The target is a thioesterase superfamily protein from Desulfurispirillum indicum.

Target sequence: MSFQYPVQMRFSDIDAYGHVNNAVFFTYLETARTNFFLQSFRHFLDQGLLFLVAHAECTYRKPIPLCESVNIDMDIAHIGRSSFTITYRIHDGTSLYAEAKTTMVCLEKQSGKPVSIPEELRTLLTEHLTAPA

Starting minibinder sequence: MSEEYRELLFFIRDPKEPNKQIMEAFPVPENASNDELLRAVDRIRRKYPNSDIEIEYWVGGRFIGEFTVEELREYLRRHR

Predicted structure:
Amino acid sequence: MSFQYPVQMRFSDIDAYGHVNNAVFFTYLETARTNFFLQSFRHFLDQGLLFLVAHAECTYRKPIPLCESVNIDMDIAHIGRSSFTITYRIHDGTSLYAEAKTTMVCLEKQSGKPVSIPEELRTLLTEHLTAPA
Amino acid sequence: MSEEYRELLFFIRDPKEPNKQIMEAFPVPENASNDELLRAVDRIRRKYPNSDIEIEYWVGGRFIGEFTVEELREYLRRHR
């Protein structure tokens, strides 16, 4: 089951070749996942857990037109012991503009060491675990 | 929070896949040795042997600079 998040593109977000600046793009991904996981991330932070991006990648398929509104669809692609991978599709309903992945790692805040994803979160992630055909 | 860690952000691009951008993050405690950072650089070079690598170095949330692999090796050696 995909979670969809709308984003409005701005001139300052797009380079001369029609690509969103990499740093800005990863900020859009962060905003989208924060909106999806907001209650969960805050809940586990209170328990001393952090969720950090260890790896991210983005593949740009075609330039996003200036001043367009697009959607970011999110799914869970993989769930490990201490990590999980979110996939993102950036589109406008007709065209696919970009695809991305982020691998999140669950850390114990005090020690900085990876720890197992809490069962409560693992259940939520599993409900969204799948790639659309 | 933001003042306690040093962090390398590796931005990796394979010339044969110019539409793809990869980022890998490597945070360490502020008191970690520069050798730990150099080992992360070596690991990234081995993992992506044919890619262009640009590196951002951050200390306590403050941007130090943007480096190639060789520039960062030299910077870390000079600054122990």

Nothing here is measured in a lab: every structure is computed, and each effect is judged by how a prediction model rates the interface.

## Design 1: positions 19 and 21

The binder changes N to G at position 19 and Q to E at position 21, and is predicted to bind worse than the starting design, which remains the reference.

In the reference, binder loop residue N19 makes a backbone hydrogen bond with target Y60. Q21, on the binder's second strand, pairs its backbone with target C58, while its side chain hydrogen bonds to target N22 and rests against N22 and F26. The model cannot place the variant reliably, so its contacts are unknown. Glycine may loosen the loop, and glutamate brings a charge next to an aromatic ring, but the two effects cannot be separated.

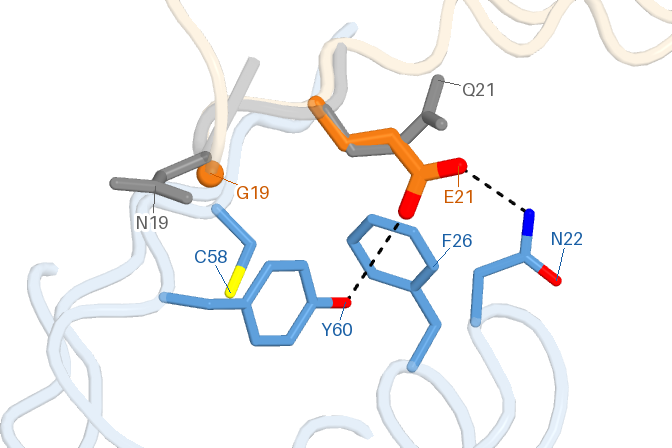
N to G at position 19 and Q to E at position 21, with old side chains in gray, new ones in orange, and target N22, F26, C58 and Y60 in blue. Each close-up shows one of several predicted models, with close polar atoms joined by dashes; the discussion ignores those that don't recur across predictions.

## Design 2: positions 24 and 25

With E to D at position 24 and A to E at position 25, the design scores below the reference.

Both positions are on the binder's second strand. E24 lies against target H55 and hydrogen bonds to it, and A25 makes a backbone hydrogen bond with target A54. No dependable arrangement emerges for the variant. Aspartate may be too short to reach the histidine, or glutamate may be unwelcome beside a nonpolar stretch of the target.

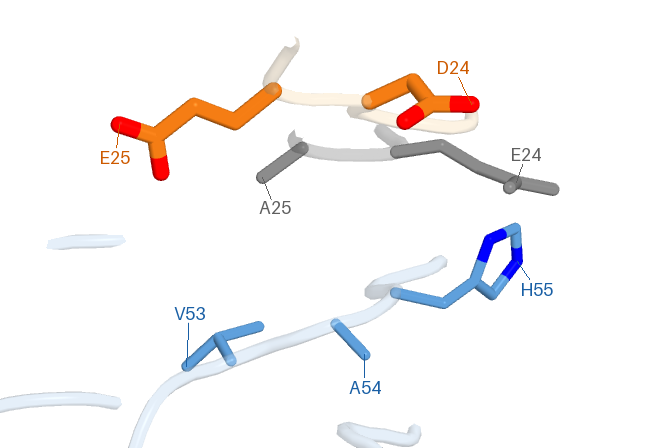
E to D at position 24 and A to E at position 25, beside target V53, A54 and H55.

## Design 3: position 23

Changing M to Q at position 23 makes the binder more likely to bind, by the model. This design becomes the reference.

M23, in the middle of the second strand, touches target F26, V53 and A56 and pairs its backbone with A56. Q23 keeps the backbone bond and the F26 contact but gives up the other side-chain contacts. The contacts alone do not explain the gain. An amide of similar length may simply suit a site that is partly open to water.

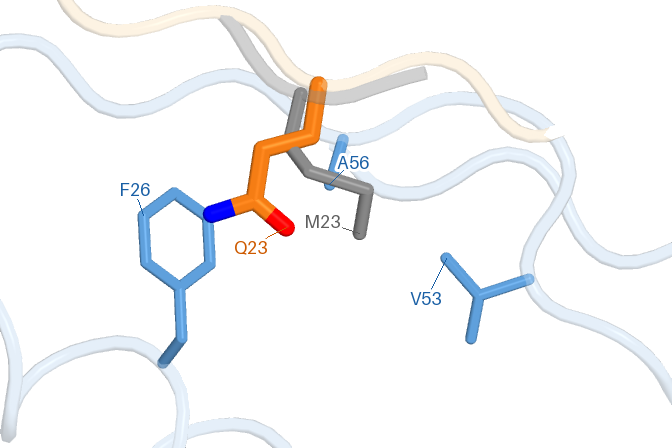
M to Q at position 23, with target F26, V53 and A56.

## Design 4: position 20

The change is K to E at position 20, and the design scores far below the reference.

Binder K20, on the second strand, runs alongside target E57 and forms a salt bridge with it. The variant's position on the target is too uncertain to read. Reversing the charge would replace an attraction with two carboxylates facing each other, a likely reason for so large a drop.

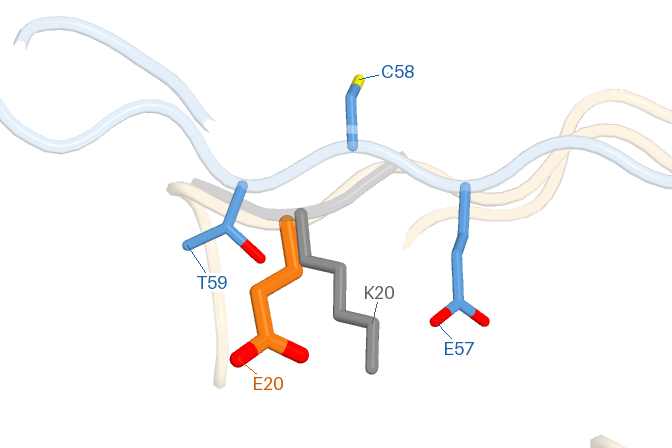
K to E at position 20, near target E57, C58 and T59.

## Design 5: position 24

After E to V at position 24, the binder is predicted to bind worse.

The reference has E24 touching and hydrogen bonding to target H55, whereas the model finds no trustworthy placement for the variant. Valine generally favors strands, but its short nonpolar side chain cannot hydrogen bond. Because this change stands alone, it suggests that the polar link to H55 is worth more here than strand preference.

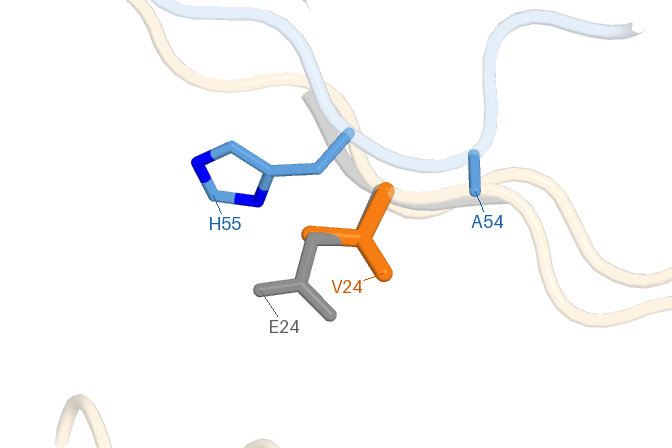
E to V at position 24, next to target A54 and H55.

## Design 6: positions 19 and 20

This design combines N to I at position 19 with K to W at position 20. By the model, it is far less likely to bind.

The binder starts with N19 bonded through its backbone to target Y60 and K20 paired with target E57; the variant has no reliable docking to compare. Tryptophan offers surface area but no positive charge, so the salt bridge cannot form. That agrees with design 4, although the isoleucine in the loop may also contribute.

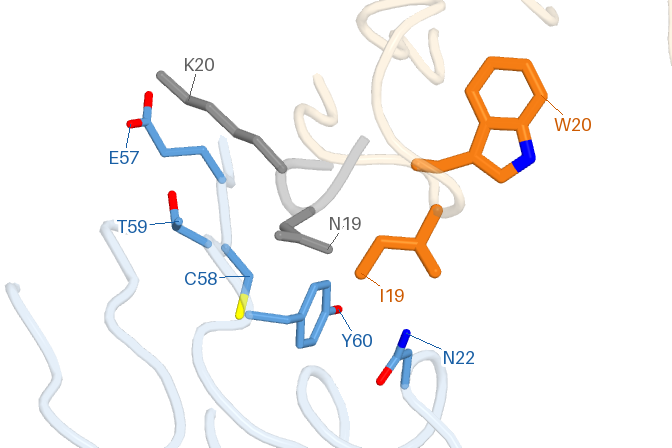
N to I at position 19 and K to W at position 20, overlaid on the reference pose with target N22, E57, C58, T59 and Y60.

## Design 7: positions 24 and 25

E to V at position 24 comes with A to H at position 25, and the pair scores far below the reference.

Again the model leaves the complex unresolved. Valine removes the group that bonds to target H55, and histidine puts a ring where the small binder A25 pairs with target A54. Valine alone gives a smaller drop in design 5 against the same reference, so the histidine probably adds a cost, perhaps through crowding.

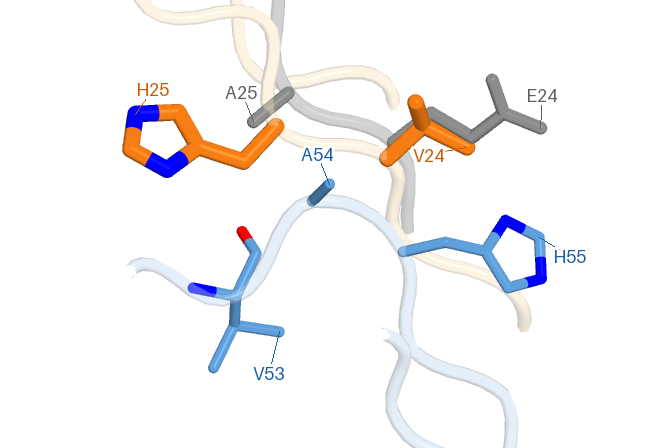
E to V at position 24 and A to H at position 25, with target V53, A54 and H55.

## Design 8: position 22

With I to V at position 22, the design scores about level with the reference, which stays in place.

Binder I22 leans on target E57 from the second strand, and V22 does the same. Both side chains are nonpolar and branch at the beta carbon, a shape suited to strands. The extra carbon of isoleucine appears to add little.

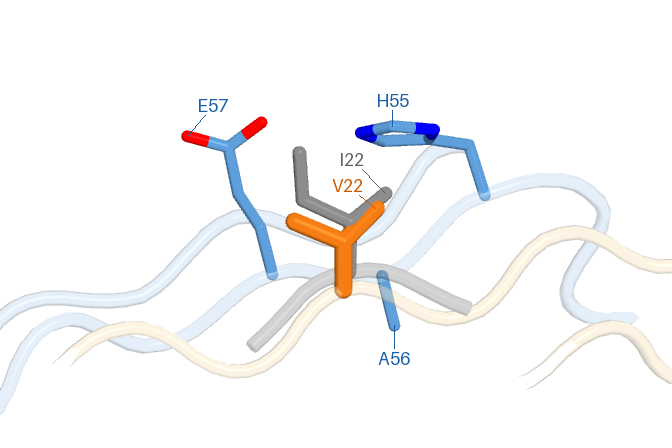
I to V at position 22, alongside target H55, A56 and E57.

## Design 9: positions 24 and 25

The binder takes E to Q at position 24 and A to L at position 25, and is less likely to bind, by the model.

Q24 still hydrogen bonds to target H55 but loses the close packing that E24 has with it. L25 keeps the backbone bond to target A54 and adds a side-chain contact there. The added contact brings no net benefit. The lost charge at 24, the extra bulk at 25, or both could be responsible.

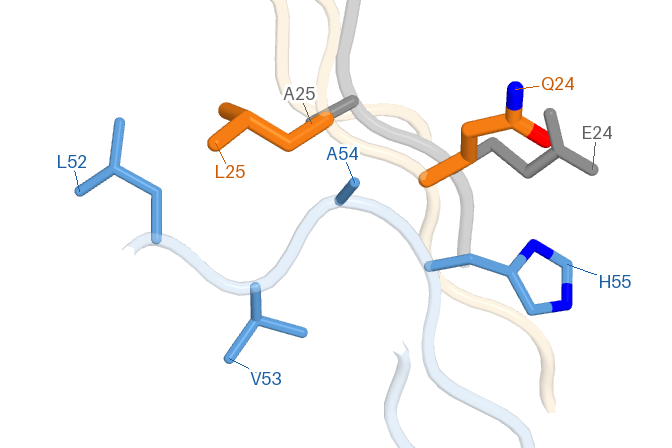
E to Q at position 24 and A to L at position 25, with target L52, V53, A54 and H55.

## Design 10: positions 5 and 27

Y to L at position 5 and P to V at position 27 give a design that is predicted to bind better. Both changes carry forward into the new reference.

Y5, on the binder's first strand, has no consistent contact with the target, while L5 settles against target G112. Glycine has no side chain, so a leucine can approach its backbone closely. On the second strand, V27 touches target L52 as P27 does, and binder A25 now reaches L52 too. Valine suits a strand better than proline and may help this end sit closer, but the gain belongs to the pair.

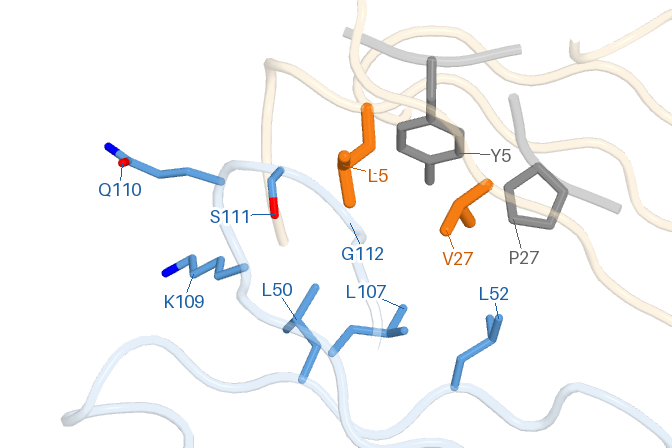
Y to L at position 5 and P to V at position 27, among target L50, L52, L107, K109, Q110, S111 and G112.

## Design 11: position 4

The next change, E to Y at position 4, scores above the reference and is carried forward.

E4, in the loop before the binder's first strand, only grazes target Q110. Y4 lies against both K109 and Q110 of the target. A flat aromatic ring can cover the carbon portions of these long polar side chains, which plausibly extends the interface along this target loop.

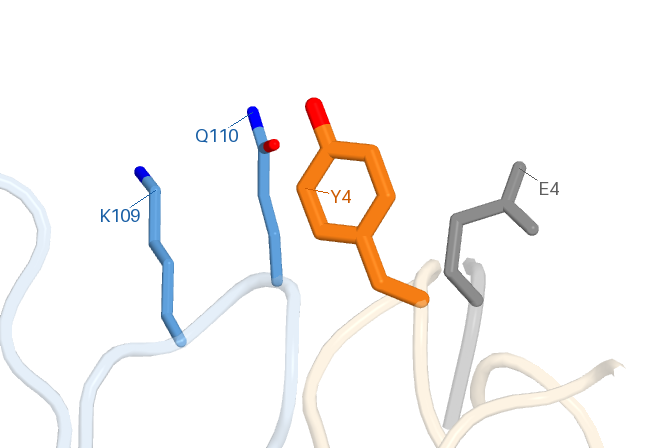
E to Y at position 4, with target K109 and Q110.

## Design 12: positions 21 and 23

Here the changes are Q to M at position 21 and Q to M at position 23. The design is predicted to bind worse.

In the current reference, binder Q21 touches target F26 and Y60 and hydrogen bonds to Y60. M21 touches target N22 and F26 instead and loses that bond. M23 trades target F26 for V53 and A56. Both backbone pairings survive, but binder E24 loses its hydrogen bond to target H55, and binder A25 shifts from target L52 to A54. Greasier side chains seem a poor exchange for polar bonds here. Design 3 already favors glutamine at 23, so the share due to position 21 is unclear.

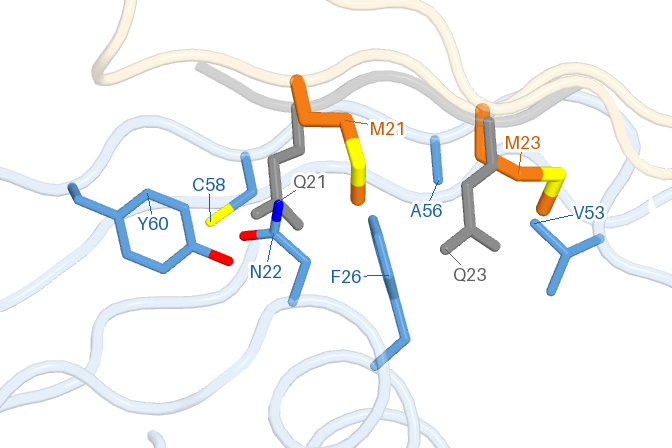
Q to M at positions 21 and 23, with target N22, F26, V53, A56, C58 and Y60.

## Design 13: position 23

With Q to W at position 23, the binder is far less likely to bind, by the model.

W23 keeps the contact with target F26 and the backbone bond to target A56, and its ring also touches A56. However, binder Q21 loses both its hydrogen bond and its packing with target Y60. The bulky ring may displace its neighbor on the same face of the strand. Both nonpolar residues tried at 23 touch more of the target than glutamine does, yet score lower.

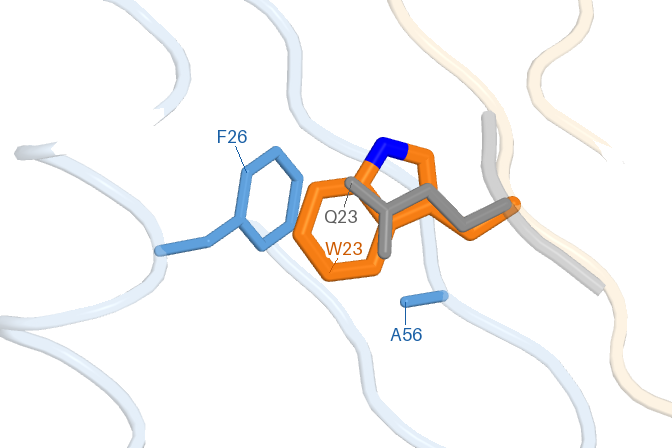
Q to W at position 23, beside target F26 and A56.

## Design 14: position 25

A to I at position 25 scores far below the reference.

I25 touches target L52 and pairs its backbone with target A54, just as A25 does, so the contacts do not account for the drop. One inference is that there is little room where the strands meet. This fits the designs carrying glutamate, histidine or leucine here, though each of those includes a second change.

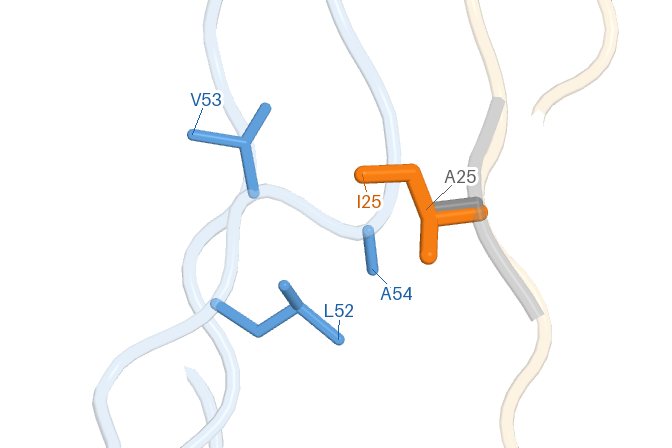
A to I at position 25, with target L52, V53 and A54.

## Design 15: position 5

The binder changes L to A at position 5 and is predicted to bind far worse.

A5 does not keep the hold that L5 has on target G112. The loss spreads: binder Y4 leaves target K109 and Q110, and binder S2 loses its hydrogen bond to the K109 backbone. Binder Q21 gains a hydrogen bond and packing with target N22, which does not compensate. Leucine appears to anchor the binder's N-terminal segment, with a fit that neither the short alanine nor the original tyrosine provides.

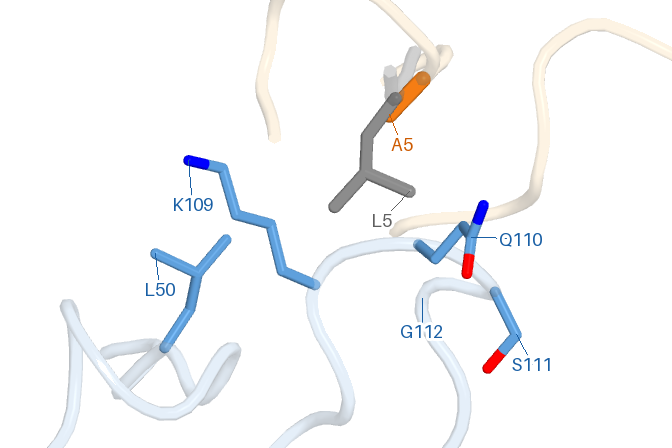
L to A at position 5, near target L50, K109, Q110, S111 and G112.

## Design 16: position 27

After V to M at position 27, the model rates the design far less likely to bind.

M27 still touches target L52, but binder A25 no longer does, and binder S2 loses its bond to the target K109 backbone. Being nonpolar is evidently not enough. The longer, more flexible methionine may hold this end of the binder away from the target.

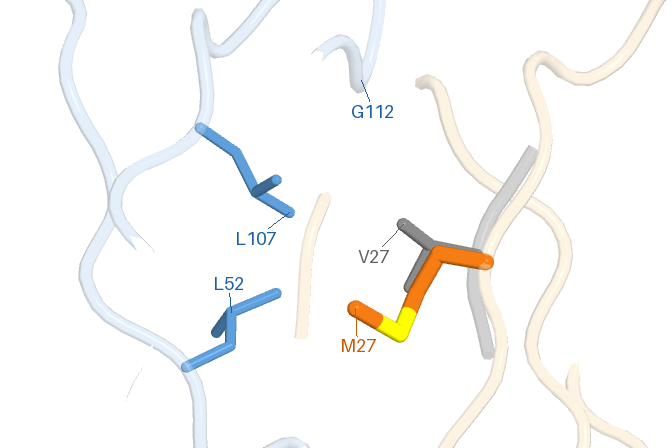
V to M at position 27, with target L52, L107 and G112.

## Design 17: positions 22 and 27

I to V at position 22 is paired with V to T at position 27, and the design scores far below the reference.

Binder position 22 only brushes target H55, A56 and E57, before and after. T27 makes just glancing contact with target L52, L107 and G112, where V27 sits firmly on L52. Binder A25 also loses L52, while binder Q21 picks up target N22. Since valine at 22 is neutral in design 8, on an earlier reference, threonine is the likelier cause. It has valine's shape but brings a hydroxyl to a leucine-rich patch.

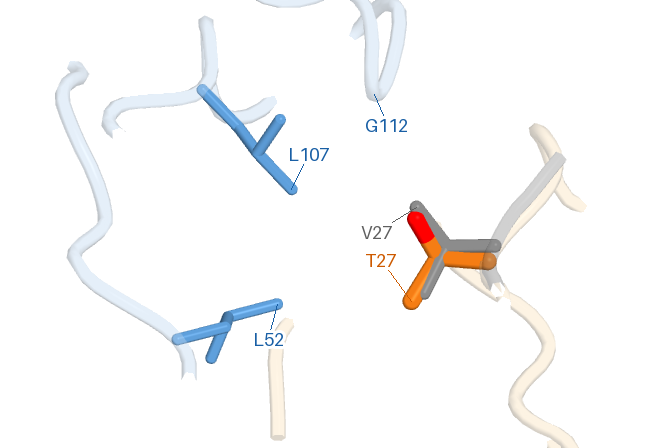
V to T at position 27, with target L52, L107 and G112.

## The best design

Design 11 is the best overall, with a confidently modelled interface, and is predicted to bind far better than the start. It carries E to Y at position 4, Y to L at position 5, M to Q at position 23 and P to V at position 27.

Final sequence: MSEYLRELLFFIRDPKEPNKQIQEAFVVPENASNDELLRAVDRIRRKYPNSDIEIEYWVGGRFIGEFTVEELREYLRRHR

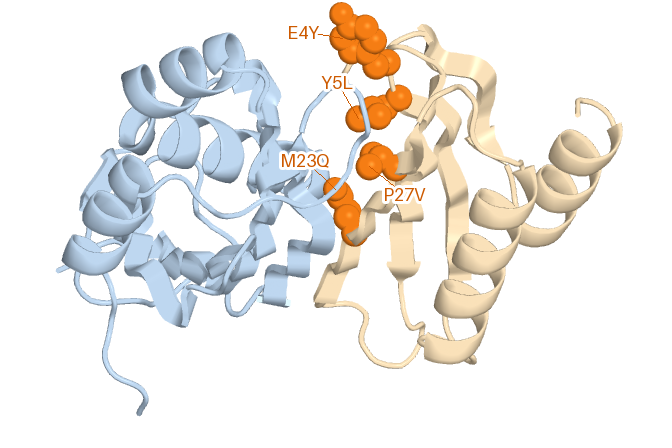
The whole final complex, with the target in pale blue, the binder in pale orange, and side chains that differ from the start as orange spheres.

## What this target wants

The predictions favor a binder that pairs edge to edge with the target's strand, through backbone bonds from binder positions 19, 21, 23 and 25 to target Y60, C58, A56 and A54. Along this stretch they favor polar side chains: lysine at 20 opposite target E57, glutamine at 21 and 23 near target F26 (with 21 also bonding to target Y60), and glutamate at 24 beside target H55. Position 22 accepts isoleucine or valine.

Around target L52, the model prefers compact nonpolar residues, alanine at 25 and valine at 27. On the target loop from K109 to G112, it favors tyrosine at 4 and leucine at 5, supported by binder S2 bonding to the K109 backbone and binder P29 resting on S111.

The predictions argue against reversing the charge at 20, dropping the polar group at 24, placing a large nonpolar residue at 23, enlarging 25, shrinking 5, and making 27 longer or, probably, polar. An added contact is no guarantee of better predicted binding, especially when neighboring residues lose theirs.